# Refining a minibinder against a fungal TPR-like protein

The starting design was a 63-residue minibinder that laid its first and third helices against a TPR-like protein from Agaricomycetes. All structures and binding effects described here were computed, not measured.

Target sequence: MATDPTSDISRKISEAKQRKETGDQAFKAGNVKAALLSYHQAVFFLVGLDRAAVTSIGAPQLDPAEQKEKAEIDDTISKIYSNMSACHIKQGNWQRAIETADKALAKNAKNYKARFRKGKALGEQGFFEKAEKILEQLKSESADDTAAVDVELSRLRAIDSAREKASKQKMKGFLRK

Starting design: SSAEAFEEFLEQLIDDFGDFGDPAAESEARRILRLVRRLRRRNNVDVEEIERPIEAILRRRPS

A model of the two together, with the target as the first chain:
Amino acid sequence: MATDPTSDISRKISEAKQRKETGDQAFKAGNVKAALLSYHQAVFFLVGLDRAAVTSIGAPQLDPAEQKEKAEIDDTISKIYSNMSACHIKQGNWQRAIETADKALAKNAKNYKARFRKGKALGEQGFFEKAEKILEQLKSESADDTAAVDVELSRLRAIDSAREKASKQKMKGFLRK
Amino acid sequence: SSAEAFEEFLEQLIDDFGDFGDPAAESEARRILRLVRRLRRRNNVDVEEIERPIEAILRRRPS
Repeated sequence: MATDPTSDISRKISEAKQRKETGDQAFKAGNVKAALLSYHQAVFFLVGLDRAAVTSIGAPQLDPAEQKEKAEIDDTISKIYSNMSACHIKQGNWQRAIETADKALAKNAKNYKARFRKGKALGEQGFFEKAEKILEQLKSESADDTAAVDVELSRLRAIDSAREKASKQKMKGFLRK
Repeated sequence: SSAEAFEEFLEQLIDDFGDFGDPAAESEARRILRLVRRLRRRNNVDVEEIERPIEAILRRRPS
């Protein structure tokens, strides 16, 4: 069974995708904790494969089949981490959302969902300049995401404006007109 | 390395079990993390010794 590493890797990818689908269904049903557990199960099938299957430092002799396999593993892990980031956003765990989005982006820099979620989480933490930078860059790289980015930027700017107004009202009260 | 990958995985799992309010699962994950760190310091990582208890934590509840 373990004498054919290509067959074993393919089986583990299939198992991870199945667990990811289970997590997606739990997320849609509003059960974020069950979704996260299923996503952890999915990642567990792939732990170690992202280095053992294709890594050969200083030896870039990846034939086309090996390159395709590595891309599939990376894409699968990236999608799982991106969906975990969405779970953390839904729970208000902004720092965890950023961390998992970064893991997704490390596997696929073009994971635009993960980039959007990082920008959103940064904005929720009050890092508006950083959030705007990431979201504007996402818009410049992905025309399909323009509408979602514009809505999120408008939302964050409204929050920032409201925070600034509240701060000015407190200062006026303190200074005794 | 494989040990580094399992360490990182366990750190994420511990954080989530803490958020879930599952102290038994969190405690078991922390125990396994200590084991991984000990084995790594001795360059004596047995992947099955690590994988089996992680599998048990993940399978406690049907998904």

On binder helix 1, Phe6, Phe9 and Leu13 covered a patch formed by target His40, Val43, Phe44 and Val47, while acidic side chains paired with target Arg96 and Lys103. Helix 3 gathered around target Phe44. Below, residues belong to the binder unless labelled as the target's.

## Mutant 1

The swaps were p.Ser1Trp, p.Leu13Gln, p.Asp16Tyr and p.Glu55Trp. Ser1 was free, Leu13 touched target His40, Asp16 bonded to target His40 and Arg96, and Glu55 lay against target Phe44. Binding dropped sharply, per the model. No reliable pose emerged, perhaps because both partners of target His40 had changed.

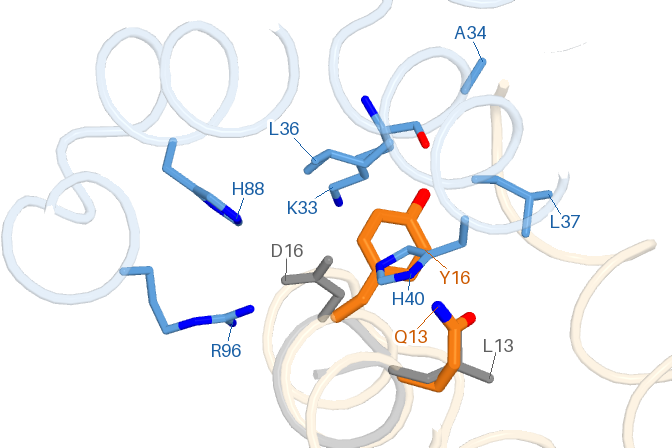
p.Asp16Tyr and p.Leu13Gln overlaid on the earlier pose, with old side chains gray, new ones orange and target residues, including His40 and Arg96, blue. Only one of the repeated predictions is pictured each time, with dashes for its possible hydrogen bonds; the text follows the consensus of the predictions, so the two can differ.

## Mutant 2

Asp15 formed a salt bridge with target Arg96. Upon p.Asp15Gln, the complex was predicted to form more readily. Gln15 hydrogen-bonded to that arginine and Asp16 to target His88, although Glu8 lost its bridge to target Lys103. A neutral amide may have avoided repulsion from target Glu99. This became the working design.

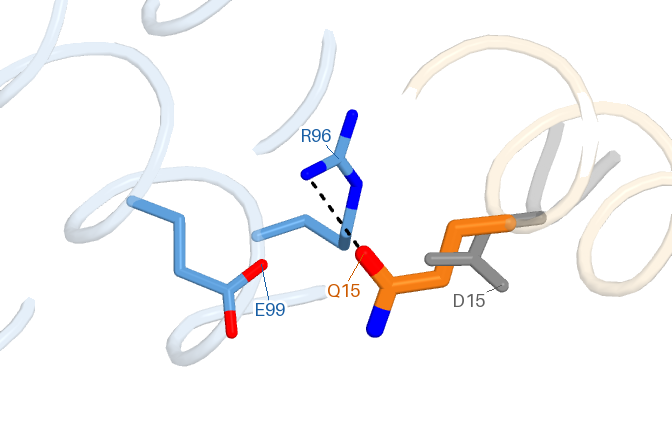
p.Asp15Gln beside target Arg96 and Glu99.

## Mutant 3

Phe20 rested on target Lys33 and Leu36. The p.Phe20Gln variant was predicted to bind worse. Gln20 still touched the lysine but lost the backbone hydrogen bond to it and the leucine contact, suggesting that the ring had supplied useful packing.

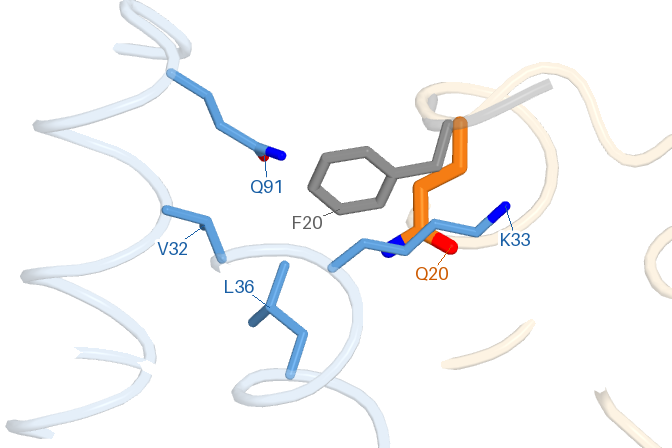
p.Phe20Gln near target Lys33, Leu36 and Gln91.

## Mutant 4

Here p.Phe20Gln returned with p.Gln12Glu, p.Ile14Thr and p.Ala24Glu. Gln12 had contacted target Arg96 and Lys103, whereas Ile14 and Ala24 had no steady partners. The predicted consequence was strengthened binding.

Glu12 formed salt bridges with both basic residues, and Asp19 also paired with target Arg96. This time Gln20 kept the target Leu36 contact and hydrogen-bonded to target Gln91. Charge pairing plausibly outweighed the loss of the ring, though p.Gln12Glu was never tested alone. All four swaps entered the working design.

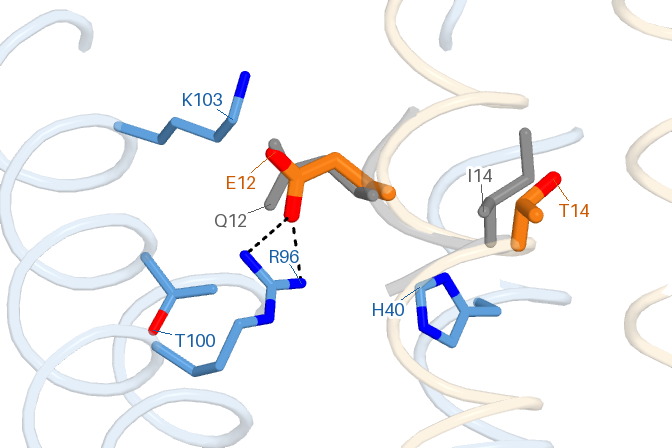
p.Gln12Glu and p.Ile14Thr with target Arg96 and Lys103.

## Mutant 5

Ala5 touched target Val47, Glu8 had no steady partner, and Ile54 met target Phe44. Once p.Ala5Tyr, p.Glu8Tyr and p.Ile54Tyr were introduced, the modelled interaction weakened. Each tyrosine found contacts, but the binder shifted, pulling Phe6 and Phe9 off target Phe44. Added bulk apparently displaced the central packing.

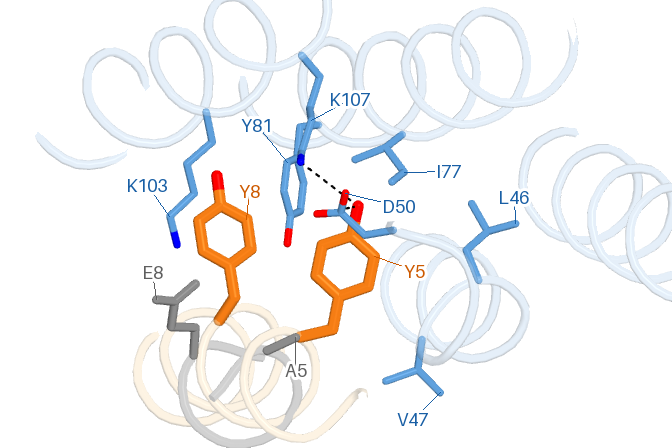
p.Ala5Tyr and p.Glu8Tyr near target Val47, Tyr81 and Lys103.

## Mutant 6

This mutant combined p.Ser2Asp, p.Gln15Asp, p.Phe17Met and p.Gln20Thr. The first three positions had touched target Gly48, Arg96 and Leu37, respectively, and Gln20 had bonded to target Gln91. In the prediction, the set seemed to hurt binding greatly. Asp2 and Asp15 gained salt bridges, but Met17 only grazed target Leu37, and Thr20 missed target Leu36 and Gln91. Thinner packing and the reversal of mutant 2 probably both contributed.

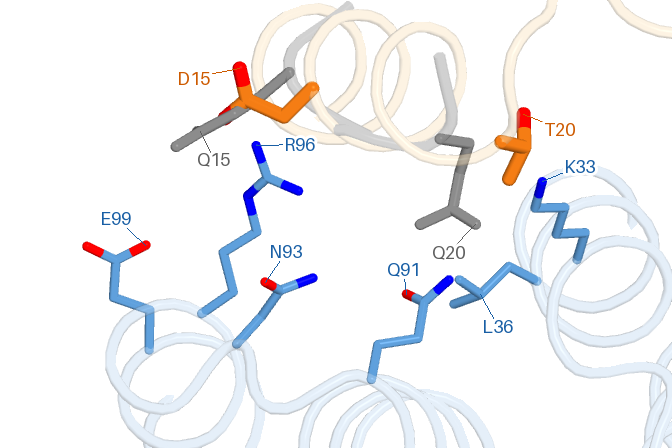
p.Gln20Thr and p.Gln15Asp with target Lys33, Gln91 and Arg96.

## Mutant 7

Next came p.Ser1Asp, p.Glu8Gln, p.Glu51Phe and p.Leu58Gln. Ser1 and Glu8 were free; Glu51 and Leu58 touched target Phe44, and Leu58 also met target Gln41. Modelled binding fell steeply, leaving no dependable pose. Making position 58 polar may have spoiled a hydrophobic contact.

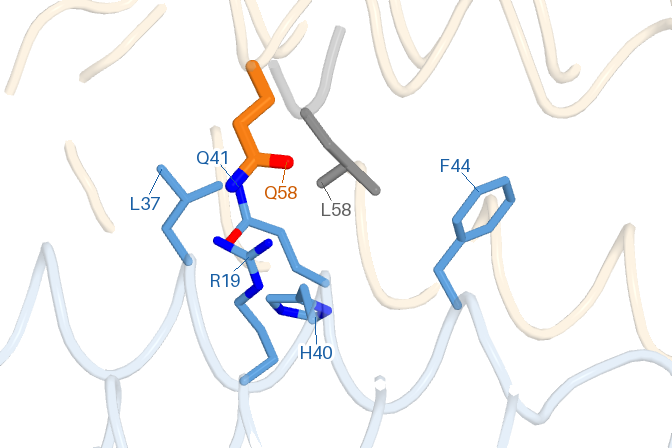
p.Leu58Gln overlaid on the earlier pose near target Gln41 and Phe44.

## Mutant 8

Ser2 brushed target Gly48, while Glu55 and Leu58 leaned on target Phe44. Upon p.Ser2Glu, p.Glu55Arg and p.Leu58Ser, the complex was expected to form far less readily. Its geometry was uncertain, but a small, polar serine would probably cover that ring poorly.

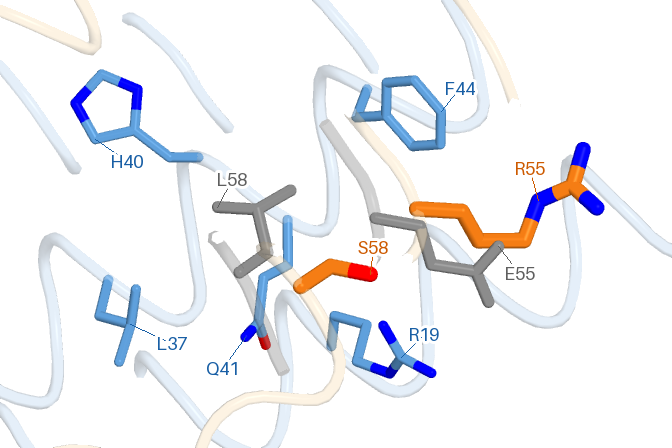
p.Leu58Ser and p.Glu55Arg beside target Gln41 and Phe44.

## Mutant 9

The terminal Ser63 skimmed target Ala34 and Ser38. The p.Ser63Val variant was predicted to bind about as well and was not kept. Valine made no lasting contact, suggesting that this position contributed little.

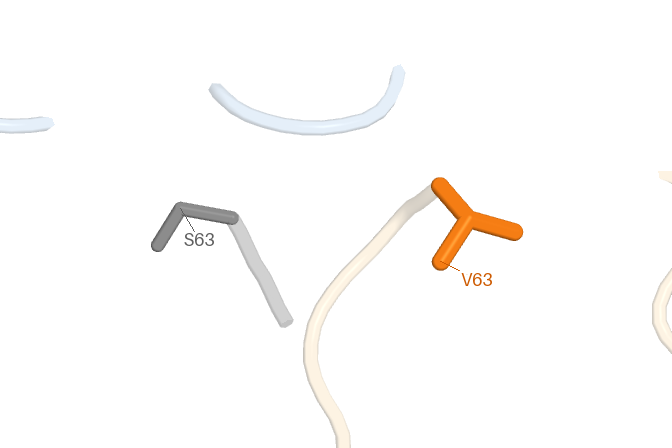
p.Ser63Val, with the old binder overlaid on the new pose and no target residue close enough to draw.

## Mutant 10

The swaps p.Phe6Met, p.Glu55Pro and p.Leu58Ala replaced three neighbours of target Phe44. The computed consequence was greatly weakened binding, and the binder could not be placed reliably. Smaller side chains may have uncovered the ring, and proline may have distorted helix 3.

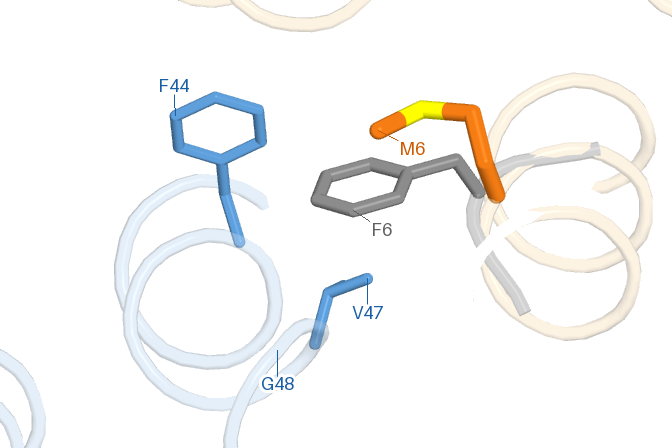
p.Phe6Met near target Phe44, Val47 and Gly48.

## Mutant 11

Ala5, Phe9 and Leu13 lined the target patch from His40 to Val47, and Gln20 reached target Lys33, Leu36 and Gln91. With p.Ala5Tyr, p.Phe9Asp, p.Leu13His and p.Gln20Glu introduced, the predicted interaction weakened severely. No trustworthy pose remained; burying a charge at position 9 was one likely cost.

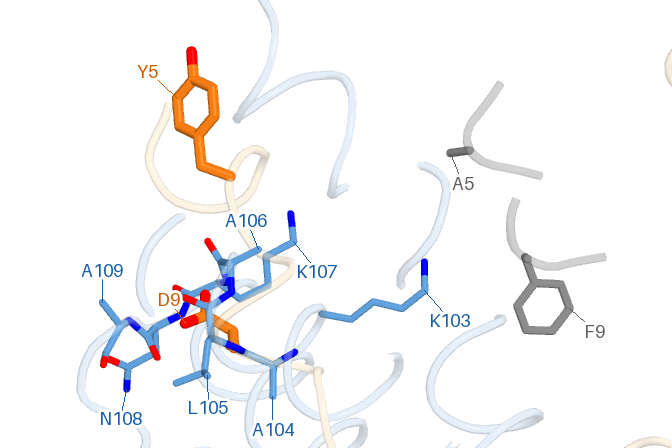
p.Ala5Tyr and p.Phe9Asp overlaid on the earlier pose, with target Lys103 through Ala109.

## Mutant 12

This set comprised p.Ser1Trp, p.Phe9Met, p.Gln15Glu and p.Ser63Leu. Phe9 filled the central patch, Gln15 touched target Arg96, and the serines made little or no contact. The swaps seemed to hurt predicted binding badly. Met9 lost target His40 and Val47, while Glu15 bridged to target Arg96 but approached target Glu99. Poorer coverage and charge repulsion could both have mattered.

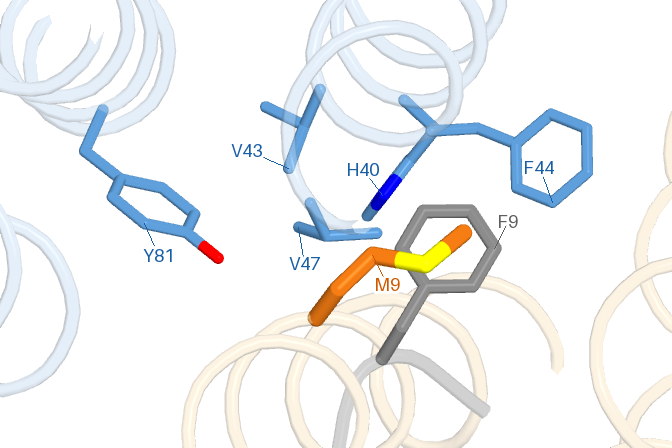
p.Phe9Met among target His40, Phe44, Val47 and Tyr81.

## Mutant 13

The swap p.Glu48Pro altered a helix 3 residue with no steady target contact. Binding held level, per the model. Proline made no contact either, which probably explained the tolerance. The working design stayed unchanged.

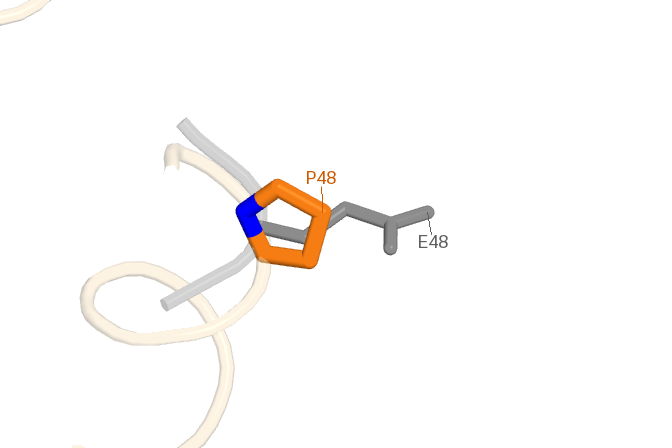
p.Glu48Pro, with no target residue near enough to draw.

## Mutant 14

Glu8 lacked a steady partner. Upon p.Glu8Trp, the modelled complex formed less readily. Trp8 lay against target Lys103 and Ala106, so the contacts did not explain the decline. Removing negative charge near basic target residues was one possible cause.

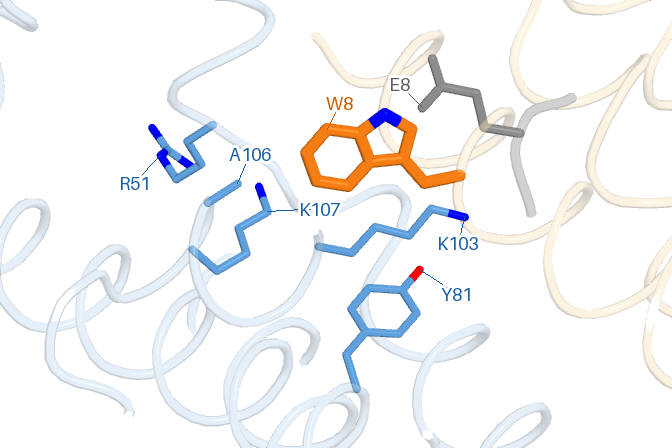
p.Glu8Trp near target Arg51, Lys103 and Ala106.

## Mutant 15

Ser1 was free, Phe9 occupied the central patch, and Asp16 linked target His40 and Arg96. The variant carrying p.Ser1Thr, p.Phe9Ile and p.Asp16Glu was predicted to bind far worse. The binder shifted, Ile9 missed target His40, and Glu16 made neither of aspartate's polar bonds. Shape and length seemingly mattered even where hydrophobicity and charge were conserved.

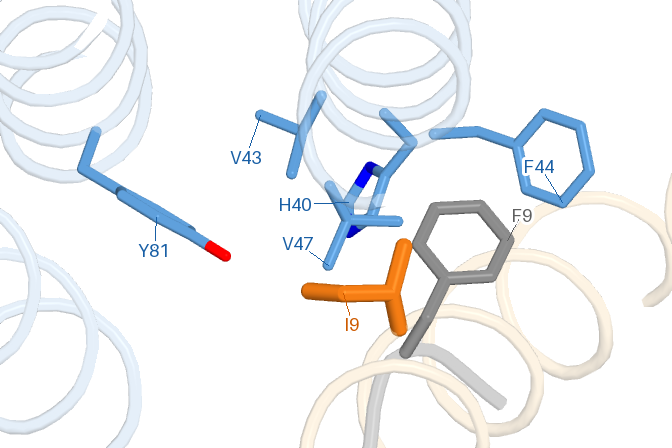
p.Phe9Ile with target His40, Val43, Phe44 and Val47.

## Mutant 16

The swaps were p.Ala5Lys, p.Glu8Trp, p.Gln15Tyr and p.Leu58Trp. Glu8 was free, while Ala5, Gln15 and Leu58 touched target Val47, Arg96 and Phe44, respectively. The result was much weaker predicted binding. Lys5 paired with target Asp50 but neared target Lys107, Trp58 added target Leu37, and Asp19 lost its bridge to target Arg96. Repulsion and lost polar bonds may have compounded the cost of p.Glu8Trp.

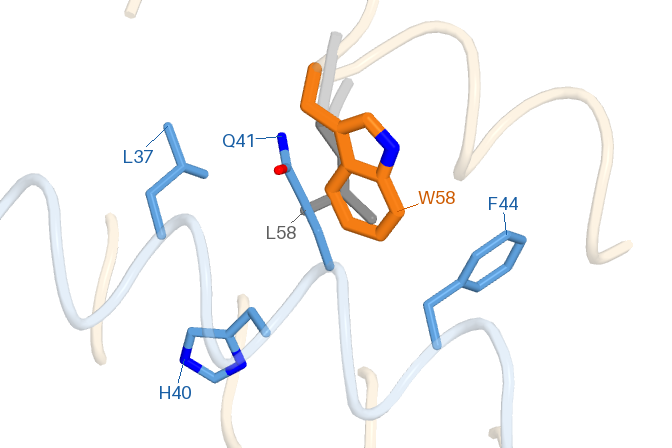
p.Leu58Trp beside target Leu37, Gln41 and Phe44.

## Mutant 17

Ser2 grazed target Gly48, Phe9 covered target His40, Val43, Phe44 and Val47, and the loop residue Asn43 had no target partner. Once p.Ser2Met, p.Phe9His and p.Asn43Gly were introduced, the computed interaction strengthened.

His9 gave up target Val47 but kept the other contacts and hydrogen-bonded to target His40. Met2 settled against target Gly48. Glu12 and Asp19 exchanged their bridges to target Arg96 for hydrogen bonds to target Tyr81 and Asn93. Histidine plausibly preserved flat-ring packing while adding a polar bond, although no swap was isolated. All three joined the working design.

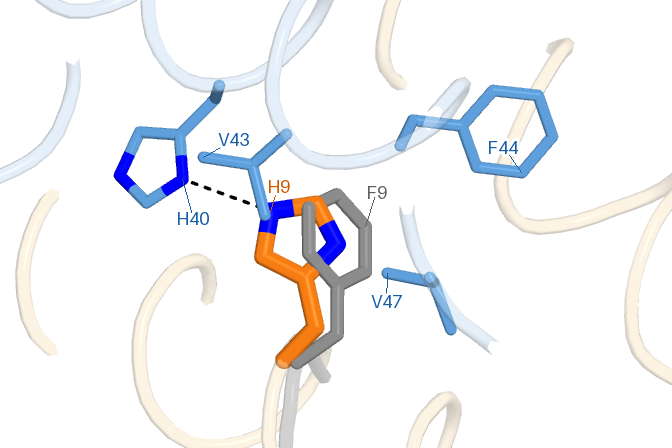
p.Phe9His among target His40, Val43, Phe44 and Val47.

## The resulting design

Mutant 17 was the best overall, with far better predicted binding than the start. It carried p.Ser2Met, p.Phe9His, p.Gln12Glu, p.Ile14Thr, p.Asp15Gln, p.Phe20Gln, p.Ala24Glu and p.Asn43Gly.

Final sequence: SMAEAFEEHLEELTQDFGDQGDPEAESEARRILRLVRRLRRRGNVDVEEIERPIEAILRRRPS

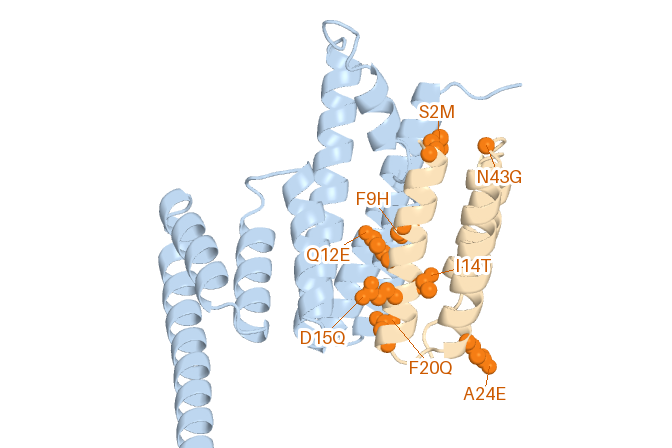
The final complex, with the target pale blue, the binder pale orange and side chains that differ from the start as orange spheres.

## What this target wants

The predictions favored covering the target surface from His40 to Val47 with Phe6, Leu13, Ile54, Leu58 and a flat ring at position 9, where histidine could also hydrogen-bond. Every mutant that replaced Leu58 or removed that ring fared far worse, though all carried other swaps.

Opposite target Arg96 and Lys103, they favored Glu12 and the short Asp16, with neutral glutamine at position 15, near target Glu99. Position 20 appeared to need enough reach to meet target Leu36. They disfavored bulky aromatics at position 8 and, less certainly, larger residues at position 5. New contacts at the rim were no substitute for an intact centre.